Designing a minibinder against a Bacteroidales DUF4783 protein

The target, a DUF4783 domain-containing protein from Bacteroidales: MNRLVLIFGLLSLFPLPGVSQNLTDMTSDSAGESSVFVPIAKYLQRGDAECLAAWFADNLQVNVMGTISNCSRSQARQIIRNFFTNYTPRNFEIVYKSGTYPMEYAVGNLDSGGNIFTVTILVKTNDSGNYIEQLKIEKQ

The starting minibinder, 94 residues long: SWLEEAGAGLSKKQKEYVRRLAEDVEGQKDPLVKKVKSEQYDVLKAAIIAGDLDVAKVKKKLQAILKAYISDMSPDQTFDAVEYMGSFFYLASQ

The predicted pose of the binder on its target:
Amino acid sequence: MNRLVLIFGLLSLFPLPGVSQNLTDMTSDSAGESSVFVPIAKYLQRGDAECLAAWFADNLQVNVMGTISNCSRSQARQIIRNFFTNYTPRNFEIVYKSGTYPMEYAVGNLDSGGNIFTVTILVKTNDSGNYIEQLKIEKQ
Amino acid sequence: SWLEEAGAGLSKKQKEYVRRLAEDVEGQKDPLVKKVKSEQYDVLKAAIIAGDLDVAKVKKKLQAILKAYISDMSPDQTFDAVEYMGSFFYLASQ
Repeated sequence: MNRLVLIFGLLSLFPLPGVSQNLTDMTSDSAGESSVFVPIAKYLQRGDAECLAAWFADNLQVNVMGTISNCSRSQARQIIRNFFTNYTPRNFEIVYKSGTYPMEYAVGNLDSGGNIFTVTILVKTNDSGNYIEQLKIEKQ
Repeated sequence: SWLEEAGAGLSKKQKEYVRRLAEDVEGQKDPLVKKVKSEQYDVLKAAIIAGDLDVAKVKKKLQAILKAYISDMSPDQTFDAVEYMGSFFYLASQ
């Protein structure tokens, strides 16, 4: 039934309108099983600033260890690239997701080999796609 | 104080993170975000005092609080409340 939805891993504007056997409480993602955060988490785990930046809005807020920048996608890419150079990720795990269309939030733990960071992400969806509008990285 | 008495089943590192969660609430300047964080903290405290610290159960209660307030919060306020929960879940994974 929803194999094509999962296999294609659609990062579309609208997470999968599929059907799940079970109801979930809270904000449900069970019908689609994929979320906008699946690829974002992959790129965080790999330290792939280029692919992650493809998800940035044209202008976004980036907060890296207390340094807040309201900047362009390309400036944010450079900030995040520098962070990954200094703190090479080994693992990233989303621990919580919340919100509903068009504002989705996630928080996760980034392990950079002895340095653990909380990464908080806001994705806003509009007519043209899903975009990271706020990203915060804070050392635990 | 209460943590030293009721938190005997917690490691030293876990107790430290619980104290940091309290300090985060105390330092919060946004009244609505402070209210949300305070309610989330109280769920954790009650679970520890009851000796029933079940991570999945606590997570579910924390999520319910956030969901109850999300329509009243701006995206920035929601972002802060979501981040607060993440620090706790990192500790719980130790």

The site is a surface made mostly of the target's strands. Helix 4 of the binder lies against target Val95 and Tyr96, while helix 5 crosses Tyr105, Val107, Thr120 and Leu122 and reaches the polar Gln134, Lys136 and Gln140. Residues numbered 95 or higher always belong to the target, and all mutations are in the binder.

Every effect on binding described here, like every structure, is predicted by computation and has not been measured. Each mutant is made from and compared with the template, meaning the best design up to that point.

1. Binder Glu83, on helix 5, rests against target Thr120 and forms a salt bridge with Lys136. What happens when E83Q removes its charge? Result: Predicted binding is essentially unchanged, and the starting design remains the template. Gln83 still touches both residues and makes a hydrogen bond to target Glu138, while binder Asp76 gains one to Gln134. These bonds may make up for the salt bridge, or the bridge may be worth little to begin with.

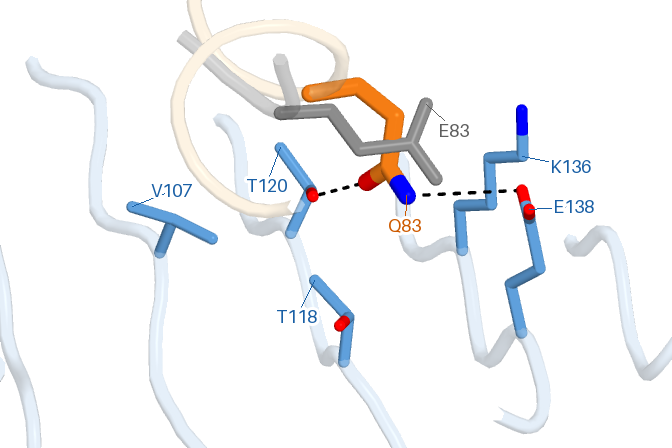
E83Q, with the old side chain in gray, the new one in orange, and target residues including Thr120, Lys136 and Glu138 in blue. These views use one predicted model apiece and draw its polar contacts as dashes; some don't hold up in repeat predictions, and the text doesn't count them.

2. Gly86 on helix 5 only grazes target Val95, Val107 and Asn109. How does the extra methyl group of G86A fare? Result: The mutant is predicted to bind worse and is set aside. It has no reliable bound structure, so its contacts cannot be read. Alanine usually suits a helix, which suggests that the trouble is a lack of room where this helix passes over the strands.

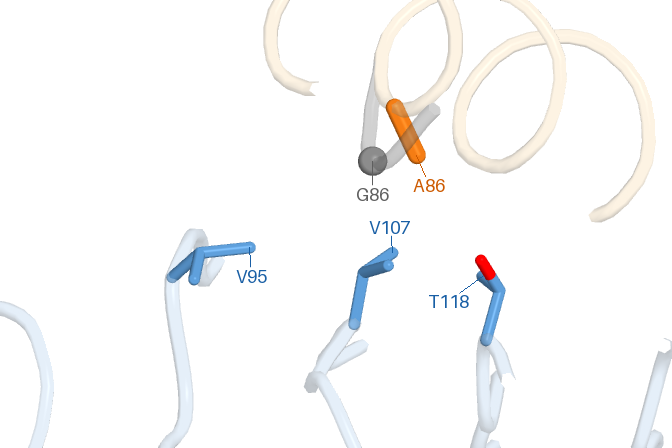
G86A beside target Val95, Val107 and Thr118.

3. Thr78, also on helix 5, leans on the ring of target Tyr105. What does T78M do? Result: The mutation is computed to be favorable and enters the template. Met78 has the same partner, so the contacts alone do not explain the gain. A longer, flexible, nonpolar side chain may fit the ring more closely, and methionine is also a better helix former than the beta-branched threonine.

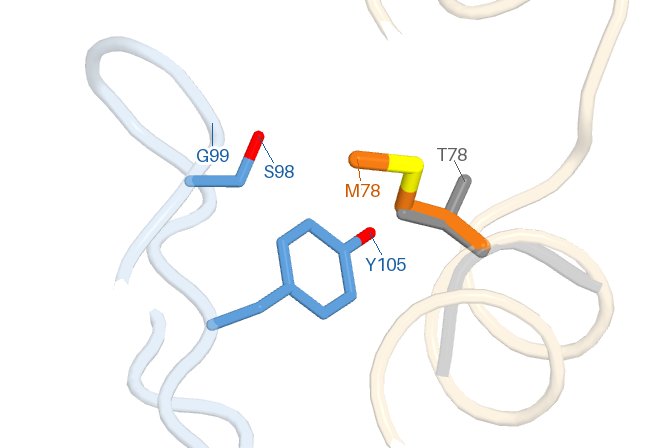
T78M with target Ser98, Gly99 and Tyr105.

4. Arg20 on helix 2 brushes target Gln140, and Tyr90 on helix 5 lies against Ile116 and Gln140. What follows from combining R20N and Y90H? Result: The pair is computed to be unfavorable, and neither is kept. Asn20 has no lasting contact with the target. His90 hydrogen bonds to Gln140 but no longer reaches Ile116, while binder Val82 picks up Tyr96. Lost nonpolar contact with Ile116 is a plausible cost, although the two mutations cannot be judged separately.

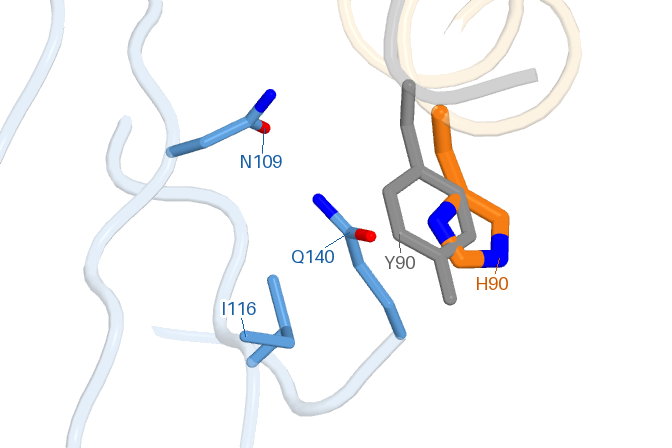
Y90H with target Asn109, Ile116 and Gln140.

5. Pro75 sits at the beginning of helix 5, touching target Met103. How does the design respond to P75L? Result: It is predicted to bind far worse, so Pro75 stays. The mutant cannot be placed on the target with confidence. Leucine is chemically a reasonable partner for methionine, so proline probably supplies something more, such as a compact shape or a rigid start to the helix.

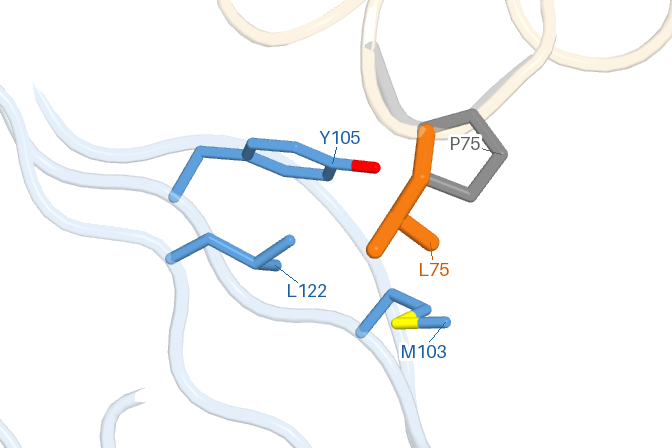
P75L laid onto the template's pose, with target Met103, Tyr105 and Leu122.

6. Leu66 on helix 4 presses against target Tyr96. What is the effect of L66K? Result: The change is computed to be strongly unfavorable and is dropped. No dependable binding arrangement emerges. Lysine likely replaces a branched nonpolar contact with a charge that is costly to shield from water.

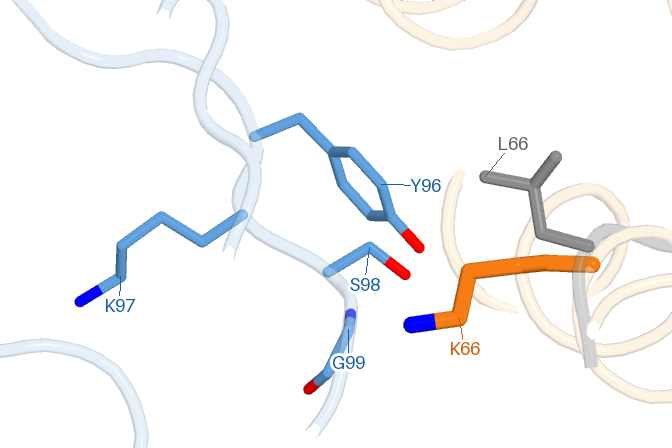
L66K superimposed on the template's pose, beside target Tyr96, Lys97, Ser98 and Gly99.

7. Phe89, late in helix 5, covers target Val95 and Tyr96. What comes of exchanging its ring for a branched chain in F89I? Result: The mutant is predicted to bind about as well, and the template keeps Phe89. Ile89 reaches the same two residues, which suggests that this contact does not require an aromatic ring.

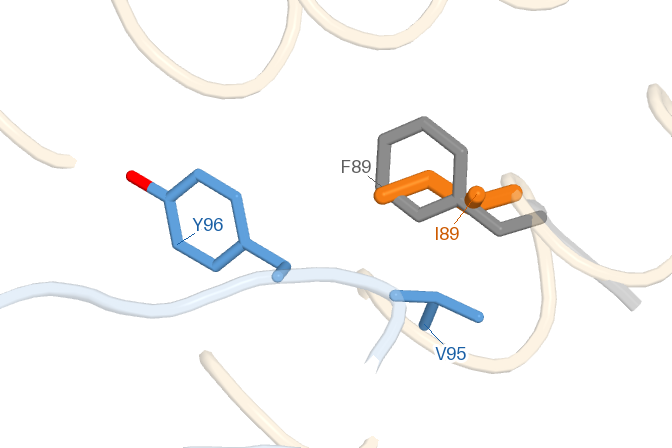
F89I next to target Val95 and Tyr96.

8. Tyr17 on helix 2 makes only glancing contact with target Gln140. What happens when Y17F takes away its hydroxyl? Result: Binding is predicted to be far worse, and the mutation is discarded. Phe17 has no persistent target contact, the binder shifts on the site, and its Val82 gains contact with Tyr96. So faint an original contact does not explain so large an effect. A polar group here may help to keep the binder in position.

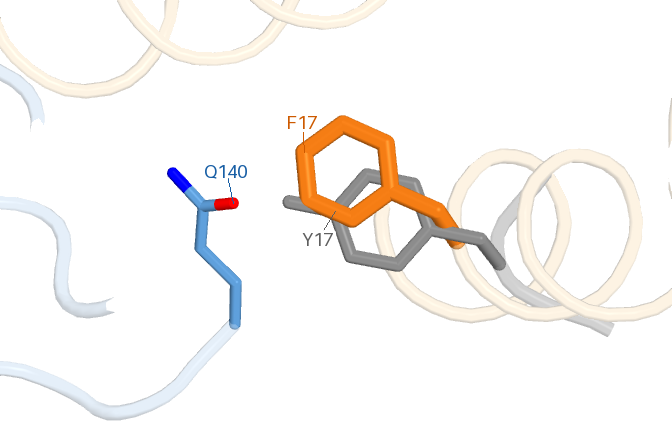
Y17F and target Gln140.

9. On helix 5, Glu83 touches target Thr120 and pairs with Lys136, while Met85 rests on Tyr96. How do E83F and M85L perform together? Result: This mutant is predicted to bind much worse and leaves the template unchanged. Its placement on the target is uncertain. Since E83Q removes the charge without penalty, the lost salt bridge is unlikely to be the whole cause. A bulky ring among polar residues, a poorer fit at position 85, or both could be responsible.

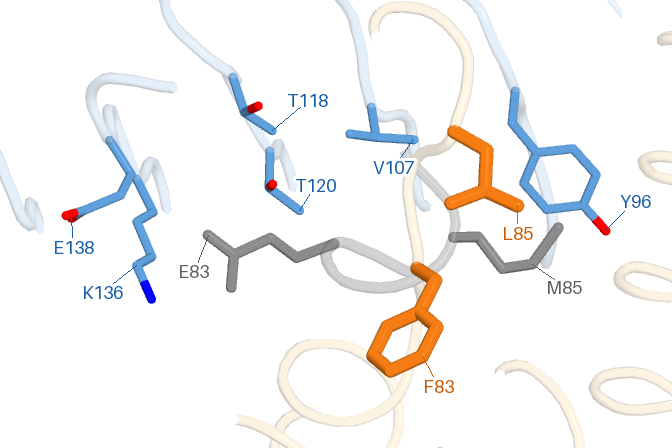
E83F and M85L laid onto the template's pose, with target residues including Tyr96, Thr120, Lys136 and Glu138.

10. Leu66 contacts target Tyr96, and Phe79 on helix 5 nestles among Tyr105, Thr120, Ile121, Leu122, Gln134 and Lys136. What do L66M and F79T do in combination? Result: They are computed to be highly unfavorable and are not carried forward. No trustworthy complex is obtained. Threonine is much too small to cover the surface under the phenyl ring, making F79T the natural suspect, but a contribution from L66M cannot be excluded.

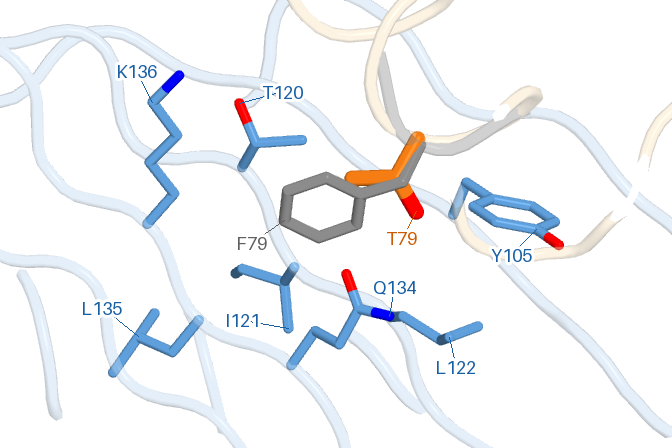
F79T overlaid on the template's pose, among target residues including Tyr105, Thr120, Leu122 and Lys136.

11. Gln63 on helix 4 lies alongside target Tyr96. How does Q63M, similar in length but nonpolar, compare? Result: The mutant is predicted to bind far worse, and Gln63 is retained. With no reliable bound structure, the reason stays open. The amide may suit a position near water and the target's polar backbone in a way that methionine cannot.

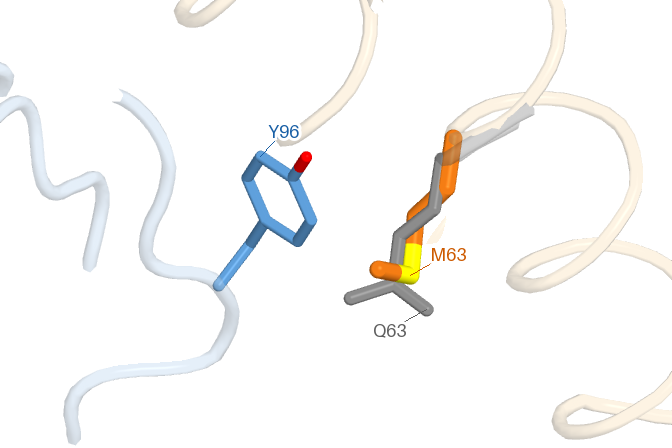
Q63M beside target Tyr96.

12. Leu66 meets target Tyr96, and Pro75 meets Met103. What is the outcome of L66F with P75E? Result: Much worse binding is predicted, and both are rejected. The mutant finds no well-defined position on the target. Phenylalanine may crowd Tyr96, and glutamate puts a charge beside the nonpolar Met103. Either could matter, since both positions are sensitive in the single mutants above.

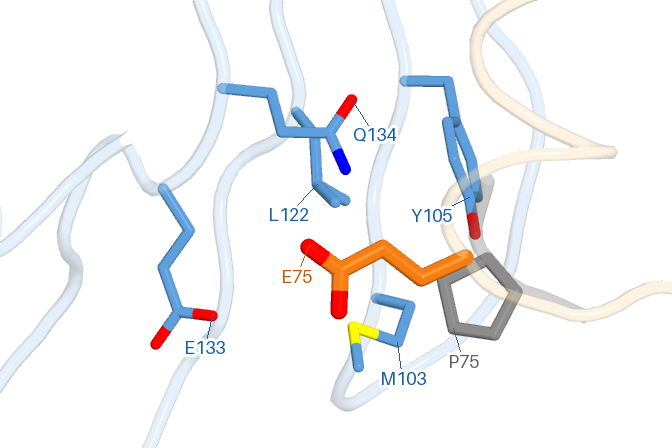
P75E laid onto the template's pose, with target residues including Met103, Tyr105 and Glu133.

13. Phe79 fills the patch around target Tyr105 and Leu122, and one helical turn away Glu83 pairs with Lys136. What do F79W and E83V bring? Result: The combination is computed to be unfavorable, so the template stands. Trp79 adds contact with Leu135 and a hydrogen bond to Gln134, and Val83 touches Thr120 and Lys136 without a salt bridge. The binder shifts, gaining a bond from its Pro75 backbone to Tyr105 but losing the contacts of Lys59 with Tyr96, Val82 with Val107, and Tyr90 with Ile116. Local gains seem to come at the expense of the wider fit, though neither mutation can be singled out.

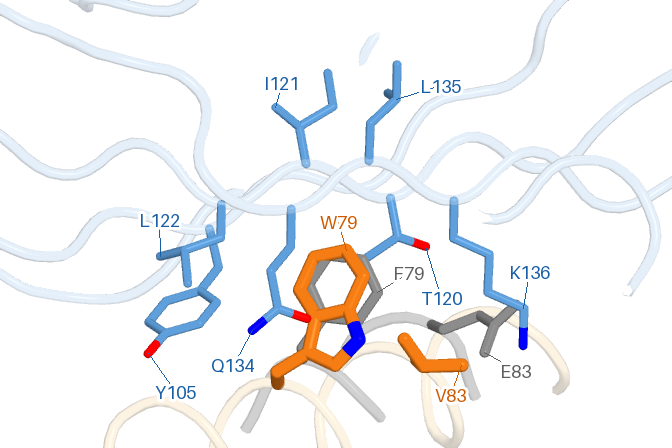
F79W and E83V with target residues including Tyr105, Thr120, Gln134, Leu135 and Lys136.

14. Ile70 on helix 4 just reaches Gly99 in a target loop. What does I70E change? Result: The mutant is predicted to bind far better and becomes the template. Glu70 settles against Gly99 and hydrogen bonds to both the backbone and the side chain of Thr100. Elsewhere, binder Gln63 bonds to the Lys97 backbone, the Val82 backbone bonds to Tyr96, and Ser87 meets Gln140, while Met85 leaves Tyr96. The loop probably offers hydrogen bond donors that a carboxylate can use and isoleucine cannot.

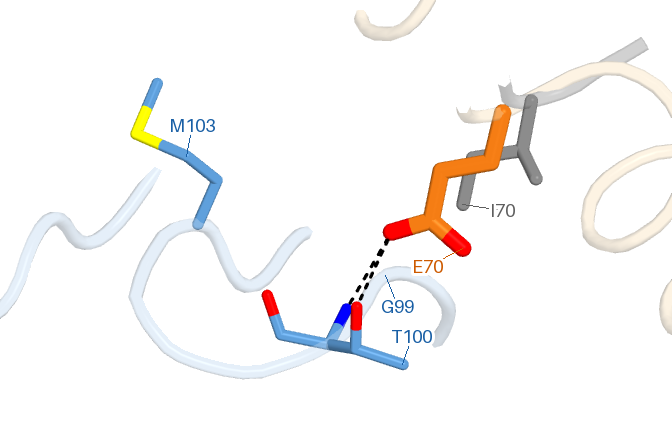
I70E with target Gly99, Thr100 and Met103.

15. Glu83 still lies against target Thr120 and holds its salt bridge to Lys136. How does the much shorter side chain of E83S do? Result: The mutation is computed to be favorable and is kept. Ser83 stays on Thr120 and hydrogen bonds to Lys136, and binder Phe79 gains Leu135. Val82 gives up its bond to Tyr96 and its contact with Val107, and Tyr90 leaves Asn109. Because glutamine makes no real difference on the earlier template, the benefit may come from being small as well as polar, more than from shedding the charge.

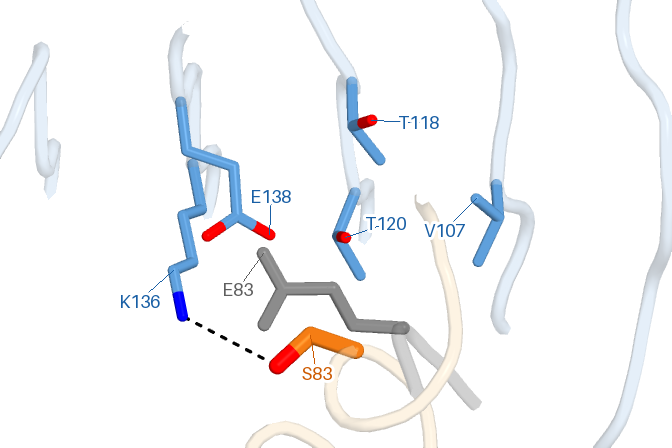
E83S with target residues including Thr120, Lys136 and Glu138.

16. Gln63 now both touches target Tyr96 and hydrogen bonds to the backbone of Lys97. What follows from Q63A? Result: The mutant is predicted to bind worse and is not adopted. Ala63 still touches Tyr96 but cannot make the side-chain bond, and the binder moves. Glu70 loses Gly99 and the Thr100 backbone, and Lys59 loses Tyr96. New contacts from Tyr17 to Gln140, Val82 to Val107 and Met85 to Tyr96 apparently do not compensate. Taken with Q63M, this suggests that the amide helps to position helix 4.

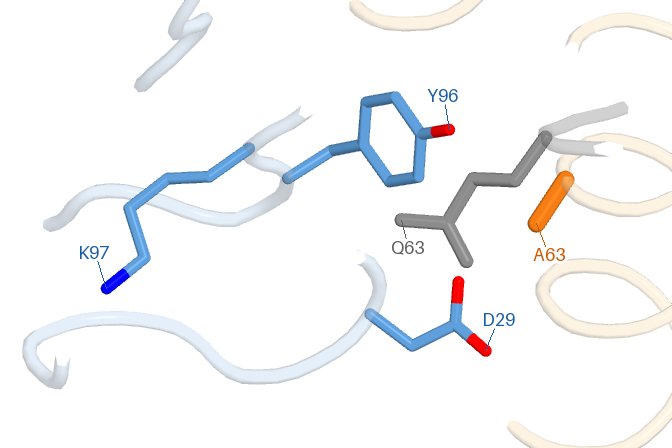
Q63A with target Asp29, Tyr96 and Lys97.

17. Phe89 continues to span target Val95 and Tyr96. What is the effect of F89L? Result: It is computed to be unfavorable, and the template is unchanged. Leu89 touches only Val95. Binder Tyr17 gains Gln140 and Val82 gains Tyr96 and Val107, but Gln63 and Glu70 lose their bonds to the target backbone, and Glu70 comes off Gly99. Isoleucine keeps both partners and is tolerated on an earlier template, so side-chain shape and the surrounding sequence may both matter here.

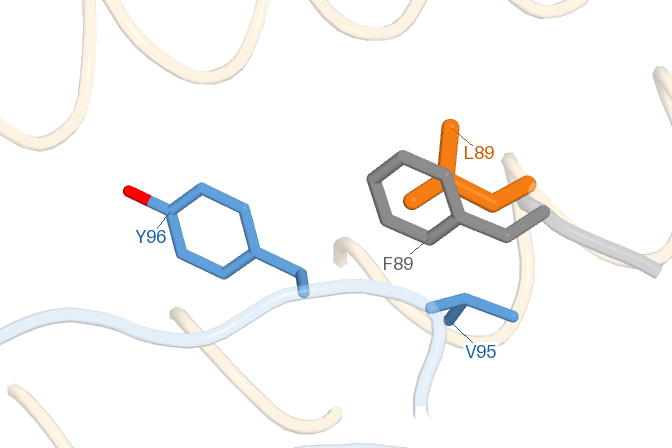
F89L beside target Val95 and Tyr96.

18. In this template Tyr17 has no stable contact with the target, and Phe89 sits on Val95 and Tyr96. What happens when Y17Q accompanies F89L? Result: The double mutant is predicted to bind better, and both mutations enter the template. Gln17 only skims Gln140, and Leu89 lightly touches Val95 and Tyr96. Binder Val82 gains Tyr96, Val107 and Thr120, while Lys59 loses Tyr96, Gln63 its bond to Lys97, and Glu70 its contact with Gly99. Since F89L alone is unfavorable, the credit goes to Y17Q, at least alongside Leu89. Its slight contact does not explain the gain, although a preference for a polar group would also fit Y17F.

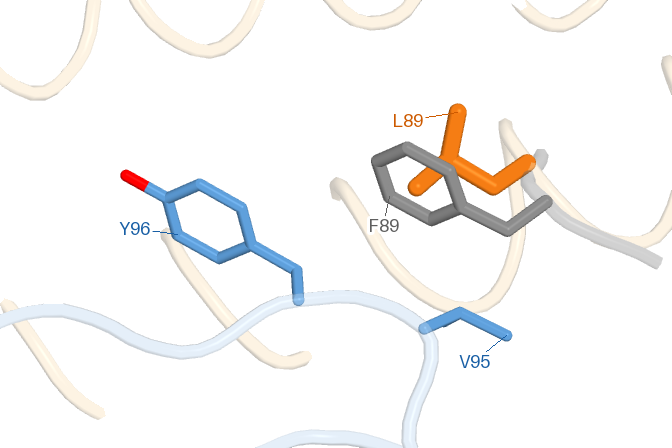
The F89L mutation of the double mutant, with target Val95 and Tyr96.

19. Ser87 on helix 5 hydrogen bonds to target Glu138 and Gln140. How does S87D compare? Result: The change is computed to be about neutral, and Ser87 stays. Asp87 keeps the bond to Gln140 but brings a negative charge close to Glu138. The expected repulsion has little apparent cost, perhaps because water screens it.

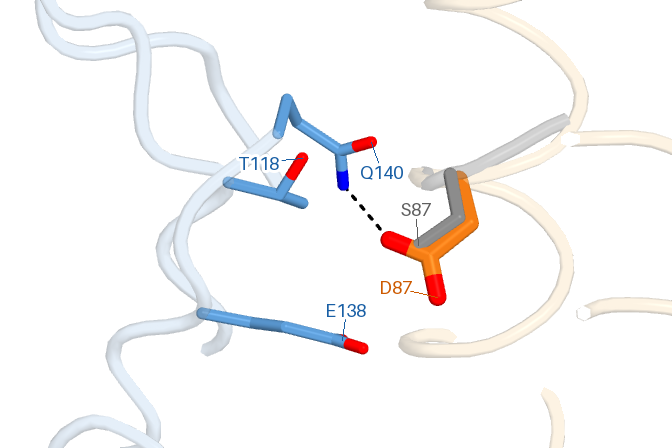
S87D with target Thr118, Glu138 and Gln140.

The best design overall is mutant 18, which carries Y17Q, I70E, T78M, E83S and F89L. It is predicted to bind far better than the starting design, and its interface is modelled with confidence.

Its sequence: SWLEEAGAGLSKKQKEQVRRLAEDVEGQKDPLVKKVKSEQYDVLKAAIIAGDLDVAKVKKKLQAILKAYESDMSPDQMFDAVSYMGSFLYLASQ

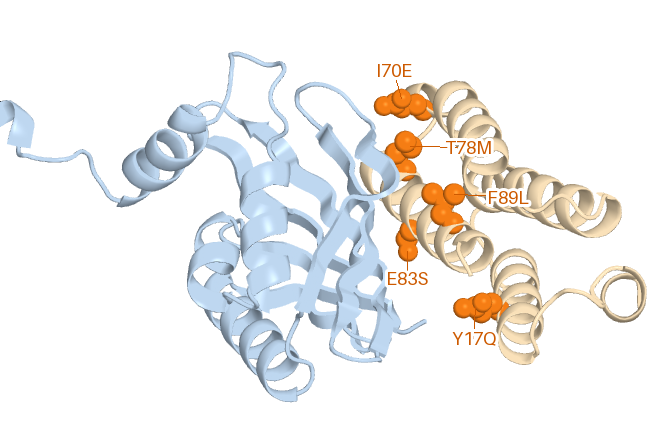
The whole final complex, with the target in pale blue, the binder in pale orange, and side chains that differ from the start as orange spheres.

Against this target, the predictions favor a closely fitted nonpolar center on helix 5. Binder Phe79 covers the patch around target Tyr105, Leu122 and Lys136, supported by Val82, by methionine at 78 against Tyr105, and by proline at 75 against Met103. Glycine is preferred to alanine at 86. Target Tyr96 is enclosed by binder Gln63, Leu66, Val82 and Met85, with Lys59 bonding to the neighboring Val95 backbone. Tyr90 covers Ile116, and position 89 accepts more than one nonpolar side chain, depending on the rest of the sequence.

Around that center, the predictions favor polar side chains: glutamine at 17 and 63, a small hydrogen bonding residue at 83, and serine or aspartate at 87. Glutamate at 70, facing the target's Gly99 and Thr100 loop, gives the largest predicted gain, although its loop contacts are not among the steady ones in the final model.

The changes to avoid, by the same predictions, are removing the polar group at 17 or 63, putting lysine at 66, and replacing Pro75 or Gly86. Resizing Phe79, making 83 nonpolar and putting histidine at 90 also look risky, though that evidence comes only from double mutants.